Designing a minibinder against a CinA family protein

An arginine projects from a helix of the target, a CinA family protein from Pseudomonadota, close to the strand with which a 64-residue minibinder pairs. Every structure and outcome described here comes from computation, and none has been measured.

Target sequence: MDHLYSLAKQLGDVLADAQLTITTAESCTGGGIAYCLTDVAGSSQWFHQAFVTYSNDAKQRLVKVPDMALEQYGAVSEPVVTAMAEGAREHANADVAIAVSGVAGPSGGSEEKPVGTVWFAWAWREDETETEVCHFDGHRRQVREQTIAHALGHVLNRLQ

Starting binder sequence: MDVDELLRESGIDENNVLSILFKYHGDSATVYVEYRDKDGRLWEARFDFDEDDNLVRREIRQLQ

In silico complex, binder last:
Amino acid sequence: MDHLYSLAKQLGDVLADAQLTITTAESCTGGGIAYCLTDVAGSSQWFHQAFVTYSNDAKQRLVKVPDMALEQYGAVSEPVVTAMAEGAREHANADVAIAVSGVAGPSGGSEEKPVGTVWFAWAWREDETETEVCHFDGHRRQVREQTIAHALGHVLNRLQ
Amino acid sequence: MDVDELLRESGIDENNVLSILFKYHGDSATVYVEYRDKDGRLWEARFDFDEDDNLVRREIRQLQ
């Protein structure tokens, strides 16, 4: 708990100092990244919007994920999470967007995408979108917390 | 803000939620929840919160 707050606080300080803004498009974390960011006092200076997109329809409508990417690769995939991050960044006109899509459990896993599989994307203004897949151990809450920590930590590391 | 509690108090099943959009305005926030009812109708619930996280407005409308 305090670890996530510490990451969010450090990130917020860096964003504020650089006059940058961040947005988020979450699926498997259910708004947990946004919760951590807004727990920092003054976060509305650098954090204006957040998207939680549970359904494929919402991904298409809110953050412009292509229909074909969802059909061909499924929601937990590099093409989809890339589109989520880029769509959120553009919609919010943010300097960076975090997107996460994965299987937090206890159900919903498959052989190809077992419970704990999470795709990340970080979209940047005037730079290429970064992606990563992680395979986290633990139960639903642990997978979510590791996802949040990794998502925030990557942005913080990139900006320092 | 506890999204799970907000949905529960509003009678919205988390499993029927399509999306949630948060918009932050200083220390206040507006939250839009899109969901489908059992008949497949699309709804939007709007929740406005003041600077102390008190719910000050709740509106629900059918989108279609």

At the start, Leu18, Ile20, Phe22 and Tyr24 in the binder's first strand make backbone hydrogen bonds along the target's His48 to Ser55 stretch, and binder Glu34 forms a salt bridge with that arginine, Arg61. Each step mutates the current lead, meaning the best binder so far, and is compared with it.

1. Does p.Leu18Glu strengthen the binder's predicted hold on the target? Yes, the modelled binding is far stronger. In the first strand, Leu18 pairs with the backbone of target Tyr54 and Ser55 and rests against Ser55. Glutamate keeps all this and adds a hydrogen bond to target Ser55 and a salt bridge to Arg61, which apparently outweigh its closeness to the negative Asp57. Elsewhere, binder Ser19 meets target Leu62, binder Lys23 meets Gln49, and binder Arg36 bridges to Asp57, although some packing on target Val52 and Gln49 by other residues is lost. This variant becomes the current lead.

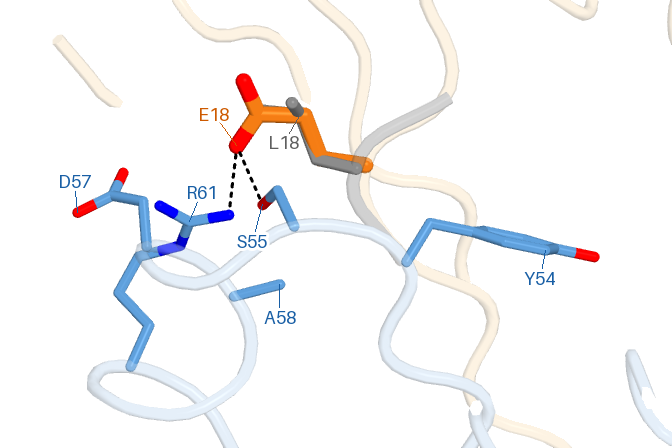
The p.Leu18Glu site, with the old side chain in gray, the new one in orange, and target Tyr54, Ser55, Asp57, Ala58 and Arg61 in blue. Each close-up shows one of several predicted models, with close polar atoms joined by dashes; some don't hold up in repeat predictions, and the text doesn't count them.

2. Does predicted binding get worse or better with p.Glu18Leu and p.Gly26His together? Worse, most likely. Leucine gives up the glutamate's bonds to target Ser55 and Arg61. In a binder loop, His26 only grazes target Ser44, whose hydrogen bond with the Gly26 backbone passes to binder His25. Step 1 suggests that losing the glutamate is enough to account for the decline, so the histidine cannot be blamed. The current lead stays.

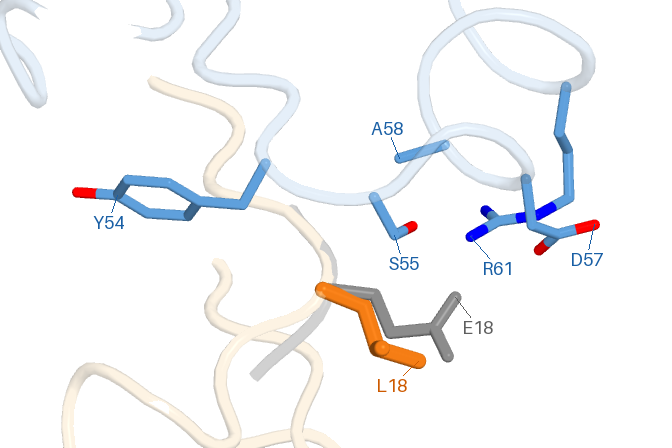
The p.Glu18Leu site with target Tyr54, Ser55, Asp57, Ala58 and Arg61.

3. Does combining p.Tyr24Leu with p.Glu34Val help or hurt? It hurts, according to the prediction. Leu24 preserves the tyrosine's backbone pairing and its packing against target Thr38, Phe47 and His48, and also reaches Ser44. In the binder's second strand, Val34 cannot replace the salt bridge to target Arg61. Binder Arg36 also loses target Asp57, while binder Glu14 gains a bridge to Arg140. The lost charge pairs are a plausible cause, though the mutations are not separated here. Neither is kept.

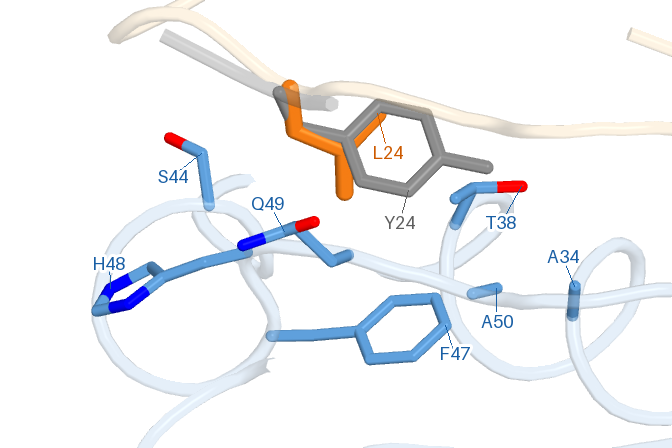
The p.Tyr24Leu site with target Ala34, Thr38, Ser44, Phe47, His48, Gln49 and Ala50.

4. Does p.Ser19Phe tighten the modelled grip on the target? No, binding is predicted to get much weaker. The small serine in the first strand lies against target Leu62, and phenylalanine touches both Leu62 and Ala58. The contacts alone do not explain the drop. One possibility is that a rigid ring is too bulky to sit comfortably between the paired strand and the target's helix. Serine stays.

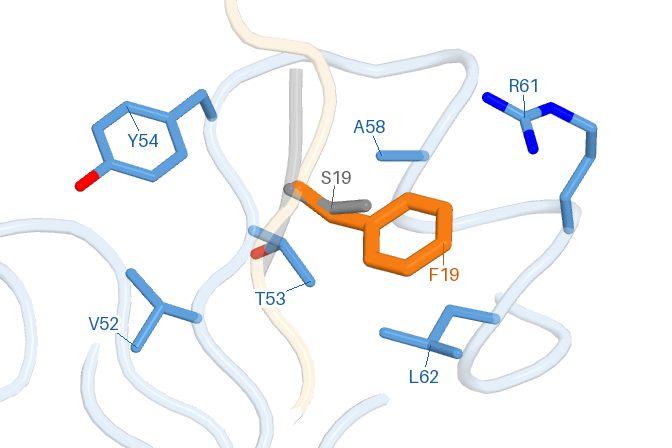
The p.Ser19Phe site with target Val52, Thr53, Tyr54, Ala58, Arg61 and Leu62.

5. Is binding expected to be worse or better with p.Leu21Arg plus p.Asn54Asp? Far worse, most likely. Leu21, in the first strand, makes a hydrophobic contact with target Phe51. Arginine still lies against that ring and adds a hydrogen bond to target His91, but binder Ser19 loses Leu62. Binder position 54, in a loop, has no lasting target contact in either form. Placing a charge against a nonpolar surface may be the cost, although the loop mutation could contribute. Both are dropped.

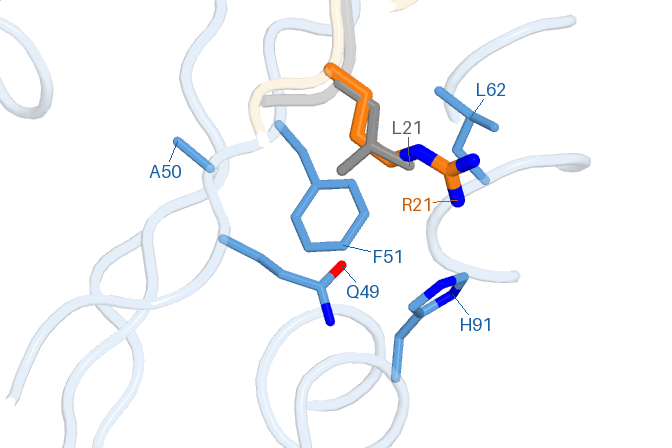
The p.Leu21Arg site with target Gln49, Ala50, Phe51, Leu62 and His91.

6. Does p.Glu34Tyr help or hurt? It hurts predicted binding badly. The salt bridge to target Arg61 disappears, and the tyrosine finds no stable partner. Binder Glu18 also loses its side-chain hydrogen bond to target Ser55, binder Ser19 leaves Leu62, and binder Ile20 shifts its packing from Tyr54 to Val52. This suggests that the charge pair helps position the neighboring strand as well as attracting the target. The current lead keeps Glu34.

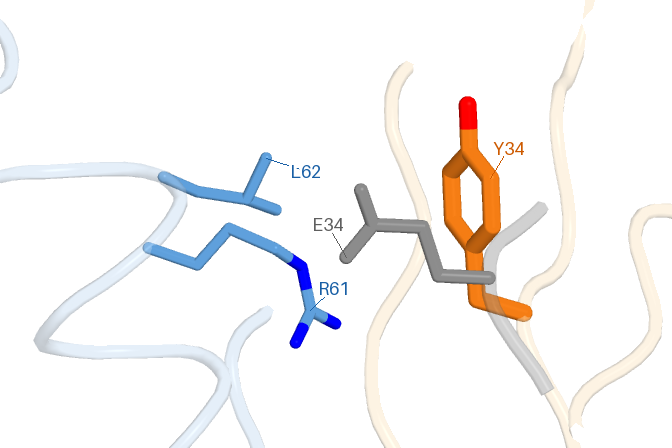
The p.Glu34Tyr site with target Arg61 and Leu62.

7. Do p.Phe22Tyr and p.Leu42Ser strengthen the computed binding? No, it gets far weaker. In the current lead, Phe22 pairs with and rests against target Ala50, while Leu42, in the third strand, leans on target Arg61. The variant cannot be placed reliably on the target, so its contacts are unknown. Both mutations bring a hydroxyl to a nonpolar packing position, and either might be responsible. Neither is carried forward.

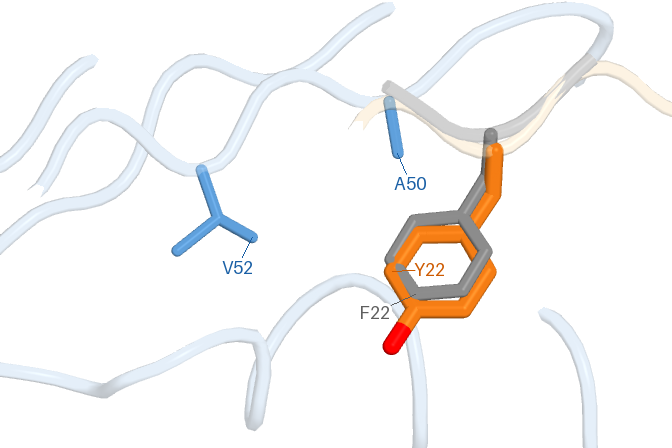
The p.Phe22Tyr site with target Ala50 and Val52, the variant superimposed on the earlier design's pose.

8. Does predicted binding get worse or better with the p.Ile20Met and p.Glu34Leu variant? Worse, most likely. Met20 retains the first strand's backbone pairing with target Val52 and packs against both Val52 and Tyr54, where isoleucine packs only against Tyr54. Leu34 hardly reaches target Arg61, and binder Glu18 loses its side-chain bond to Ser55. The added packing seems insufficient to repay the missing polar contacts, and the current lead stands.

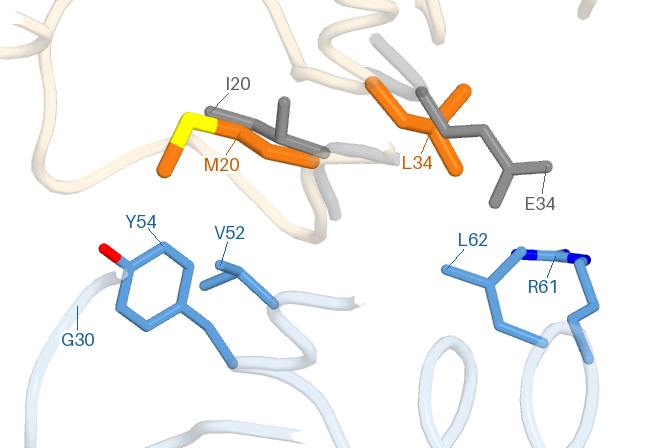
The p.Ile20Met and p.Glu34Leu sites with target Gly30, Val52, Tyr54, Arg61 and Leu62.

9. Does p.Glu34Leu alone help or hurt? It hurts, and the computed loss is large. An uncharged leucine merely brushes target Arg61 where glutamate forms a salt bridge, and the bridge from binder Arg36 to target Asp57 goes too. Valine, tyrosine and leucine all lack the negative charge, which is probably what this position needs. The milder decline in step 8 hints that Met20 compensates somewhat in that setting. Glu34 is retained.

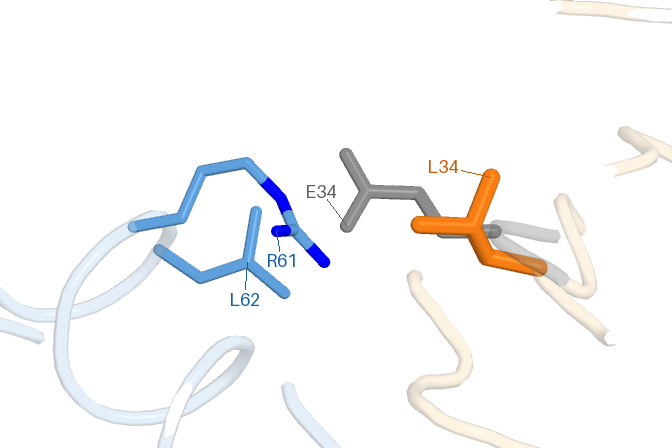
The p.Glu34Leu site with target Arg61 and Leu62.

10. Do p.Ser10Ala and p.Glu18Ser give the binder a firmer predicted hold? No, modelled binding gets weaker. Position 10, in the binder's first helix, makes no consistent target contact before or after. Ser18 maintains the backbone pairing with target Tyr54 and Ser55 but loses the side-chain contacts with Ser55 and Arg61. Serine is short and neutral, which plausibly explains the result, though an effect of the alanine cannot be excluded. Both are set aside.

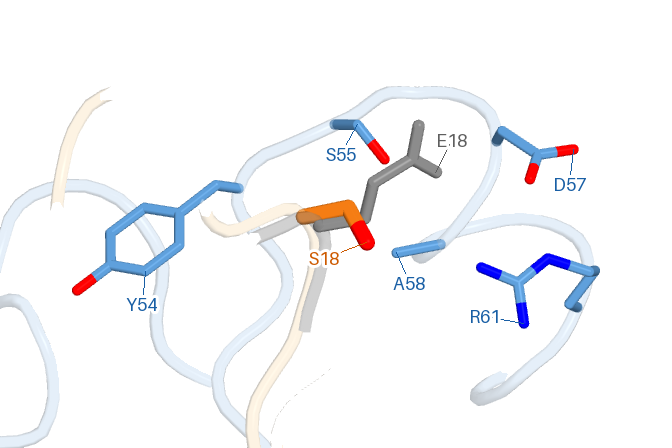
The p.Glu18Ser site with target Tyr54, Ser55, Asp57, Ala58 and Arg61.

11. Is modelled binding worse or better with p.Asp27Glu and p.Asp53Gly? Better, most likely. Both positions lie in binder loops, where neither aspartate steadily engages the target. The longer Glu27 just grazes target Gly42, and Gly53 has no regular partner there. So faint a contact does not explain the gain. Glycine might ease a turn in the binder, but neither mutation can be credited separately. Both enter the current lead.

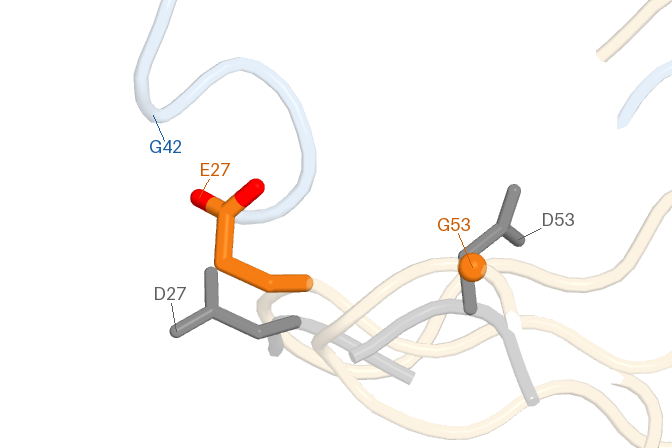
The p.Asp27Glu and p.Asp53Gly sites with target Gly42.

12. Does pairing p.Ser19Phe with p.Leu42Glu help or hurt? It hurts severely in the prediction. Phe19 again adds target Ala58 to the serine's contact with Leu62. Glu42 gives up the leucine's packing against target Arg61 and, despite its charge, forms no bridge in return. The salt bridges from binder Glu18 and Arg36 also vanish. Since phenylalanine alone is very damaging in step 4, the glutamate's share is uncertain. The current lead is unchanged.

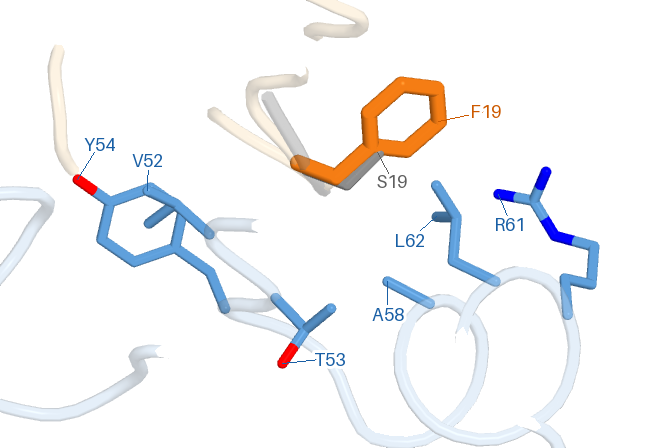
The p.Ser19Phe site with target Val52, Thr53, Tyr54, Ala58, Arg61 and Leu62.

13. Does p.Lys23Tyr strengthen the expected hold on the target? No, predicted binding stays roughly where it was. Tyrosine lies against target Gln49 just as lysine does, so this first-strand position seems not to depend on a positive charge. Binder Ser19 and Leu42 lose their packing against target Leu62 and Arg61, respectively, at little apparent net cost. With nothing gained, Lys23 stays.

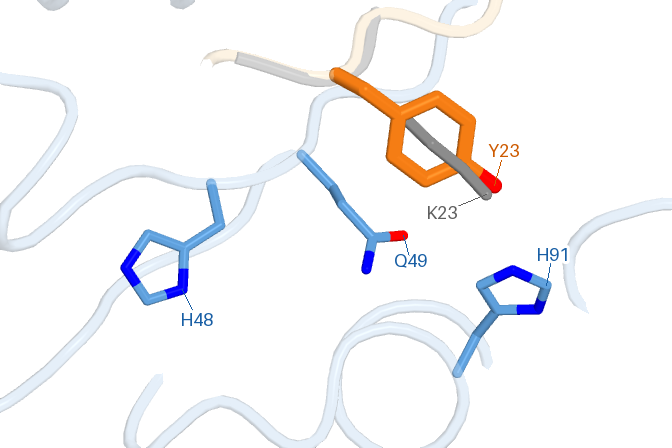
The p.Lys23Tyr site with target His48, Gln49 and His91.

14. Does computed binding get worse or better with p.Glu18Leu and p.Glu34Gln? Much worse, most likely. Together they remove the binder's acidic partners for target Arg61. Gln34 makes no lasting contact, and Leu18 leaves target Tyr54 and Ser55 to pair with the backbone of His135, indicating a different pose. Binder Tyr24 also loses its packing against target His48. The glutamates thus appear to help determine where the binder docks. Neither mutation is kept.

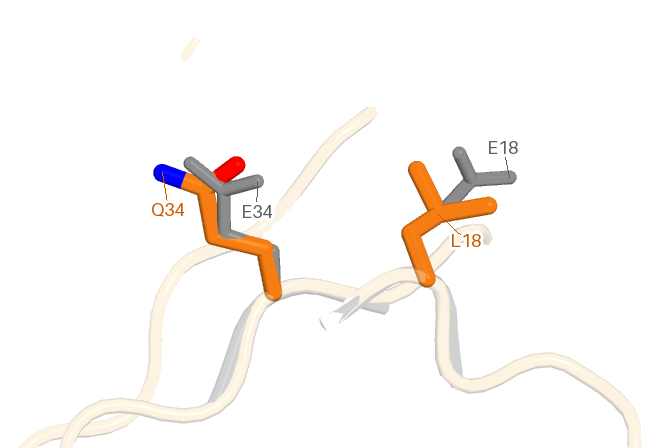
The p.Glu18Leu and p.Glu34Gln sites, with the old binder superimposed on the new pose and no target residue near enough to draw.

15. Do p.Phe22Gln and p.Arg36Asn help or hurt? They are predicted to hurt a great deal. Gln22 keeps the backbone pairing and packing with target Ala50, but replaces a hydrophobic ring with a polar amide. In the second strand, Asn36 loses the arginine's salt bridge to target Asp57, along with its unfavorable closeness to Arg61. Binder Ser19, Ile20 and Leu42 all lose packing as well. Either mutation could drive the decline, and both are discarded.

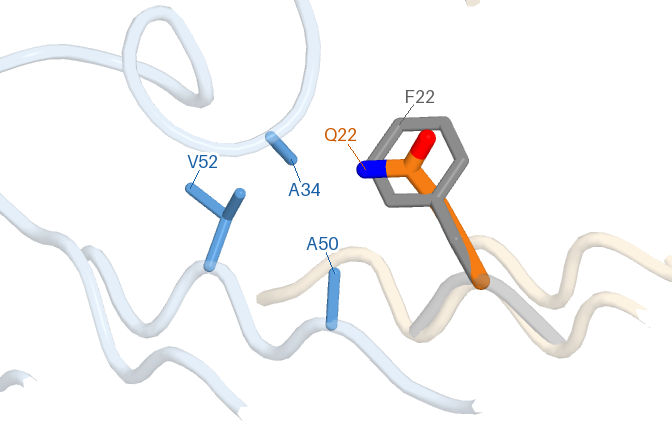
The p.Phe22Gln site with target Ala34, Ala50 and Val52.

16. Does p.Leu6Ala strengthen the binder's modelled grip? Yes, it strengthens predicted binding. Position 6 sits in the binder's first helix, and neither leucine nor alanine has a steady contact with the target. The only interface change is that binder Glu18 settles against target Ser55 again. Alanine suits helices and might subtly adjust how the binder packs internally, but the contacts do not establish a cause. The mutation joins the current lead.

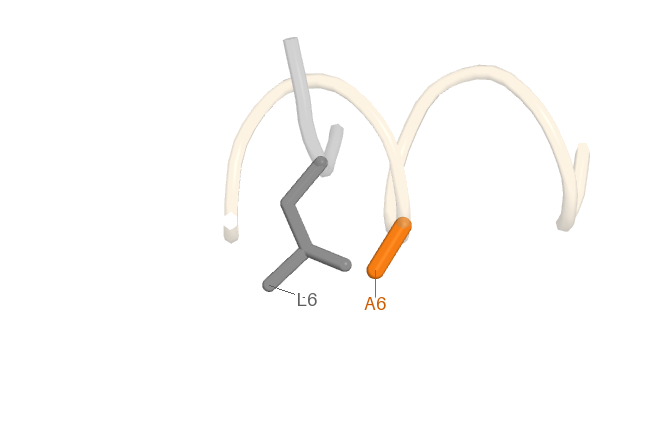
The p.Leu6Ala site, with no target residue near enough to draw.

17. Is binding expected to get worse or better with p.Leu21Lys? Far worse, most likely. Leucine rests against target Phe51, whereas the lysine variant yields no trustworthy placement from which to read contacts. Because this mutation stands alone, it supports the inference from step 5 that a long, positively charged side chain is a poor match for this aromatic surface. Leu21 remains.

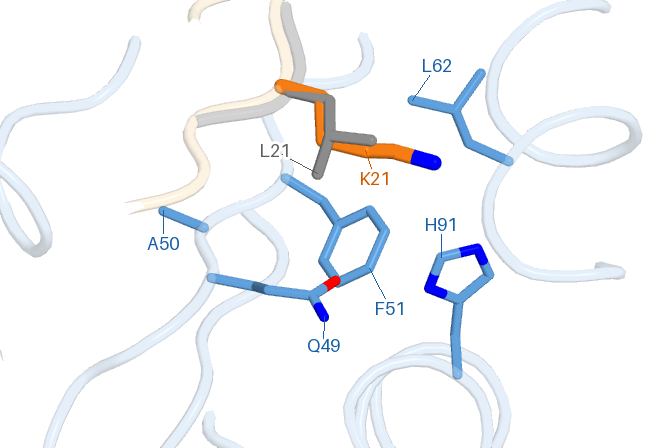
The p.Leu21Lys site with target Gln49, Ala50, Phe51, Leu62 and His91, the variant superimposed on the earlier design's pose.

18. Does p.Glu18Gln together with p.Leu42Phe help or hurt? It hurts the computed binding. Gln18 keeps the backbone pairing and the hydrogen bond to target Ser55, but loses the packing there and the salt bridge to Arg61. Phe42 leans on target Arg61 as leucine does. Since glutamine is nearly the same shape as glutamate, the missing charge is the likelier cause, although phenylalanine is not tested alone. The current lead stays.

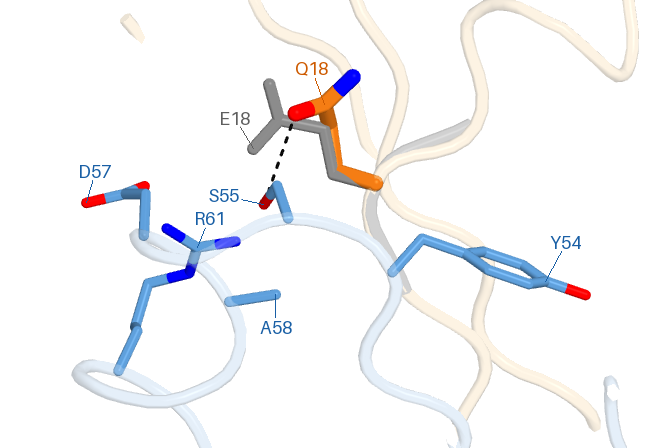
The p.Glu18Gln site with target Tyr54, Ser55, Asp57, Ala58 and Arg61.

The best design overall is that of step 16, which carries p.Leu6Ala, p.Leu18Glu, p.Asp27Glu and p.Asp53Gly. Its interface is modelled with confidence, and it is predicted to bind far better than the start.

Final binder sequence: MDVDEALRESGIDENNVESILFKYHGESATVYVEYRDKDGRLWEARFDFDEDGNLVRREIRQLQ

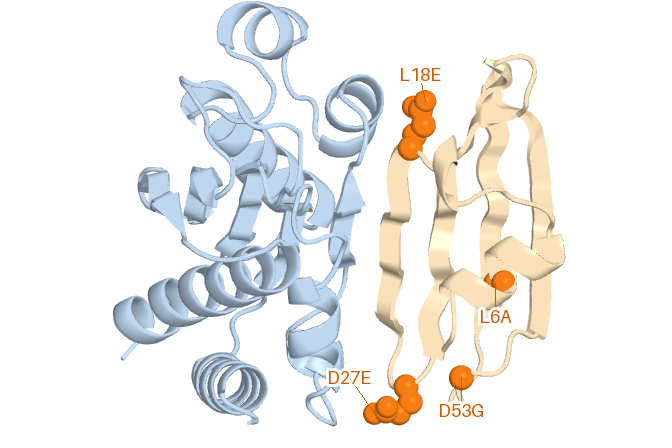
The whole final complex, with the target in pale blue, the binder in pale orange and the side chains that differ from the start as orange spheres.

The predictions favor a binder strand that pairs with the target's backbone through positions 18, 20, 22 and 24, supported by charges that complement the nearby target helix. Glutamates at binder positions 18 and 34 both engage target Arg61, and every variant that replaces either fares worse. Binder Arg36 opposite target Asp57, and binder Leu42 against Arg61, complete this patch, although their value is inferred only from paired mutations.

Along the strand, the models favor a small residue at binder position 19 and a hydrophobic leucine at 21 against target Phe51. Nonpolar or aromatic side chains at binder positions 20, 22 and 24 are reasonable on less direct evidence, while 23 accepts lysine or tyrosine. Away from the main contacts, binder Ala6 and the Glu27 and Gly53 pair are preferred, for reasons that remain unclear. The changes to avoid in the binder, by these predictions, are neutralizing position 18 or 34, placing a bulky ring at 19, and putting a positive charge at 21.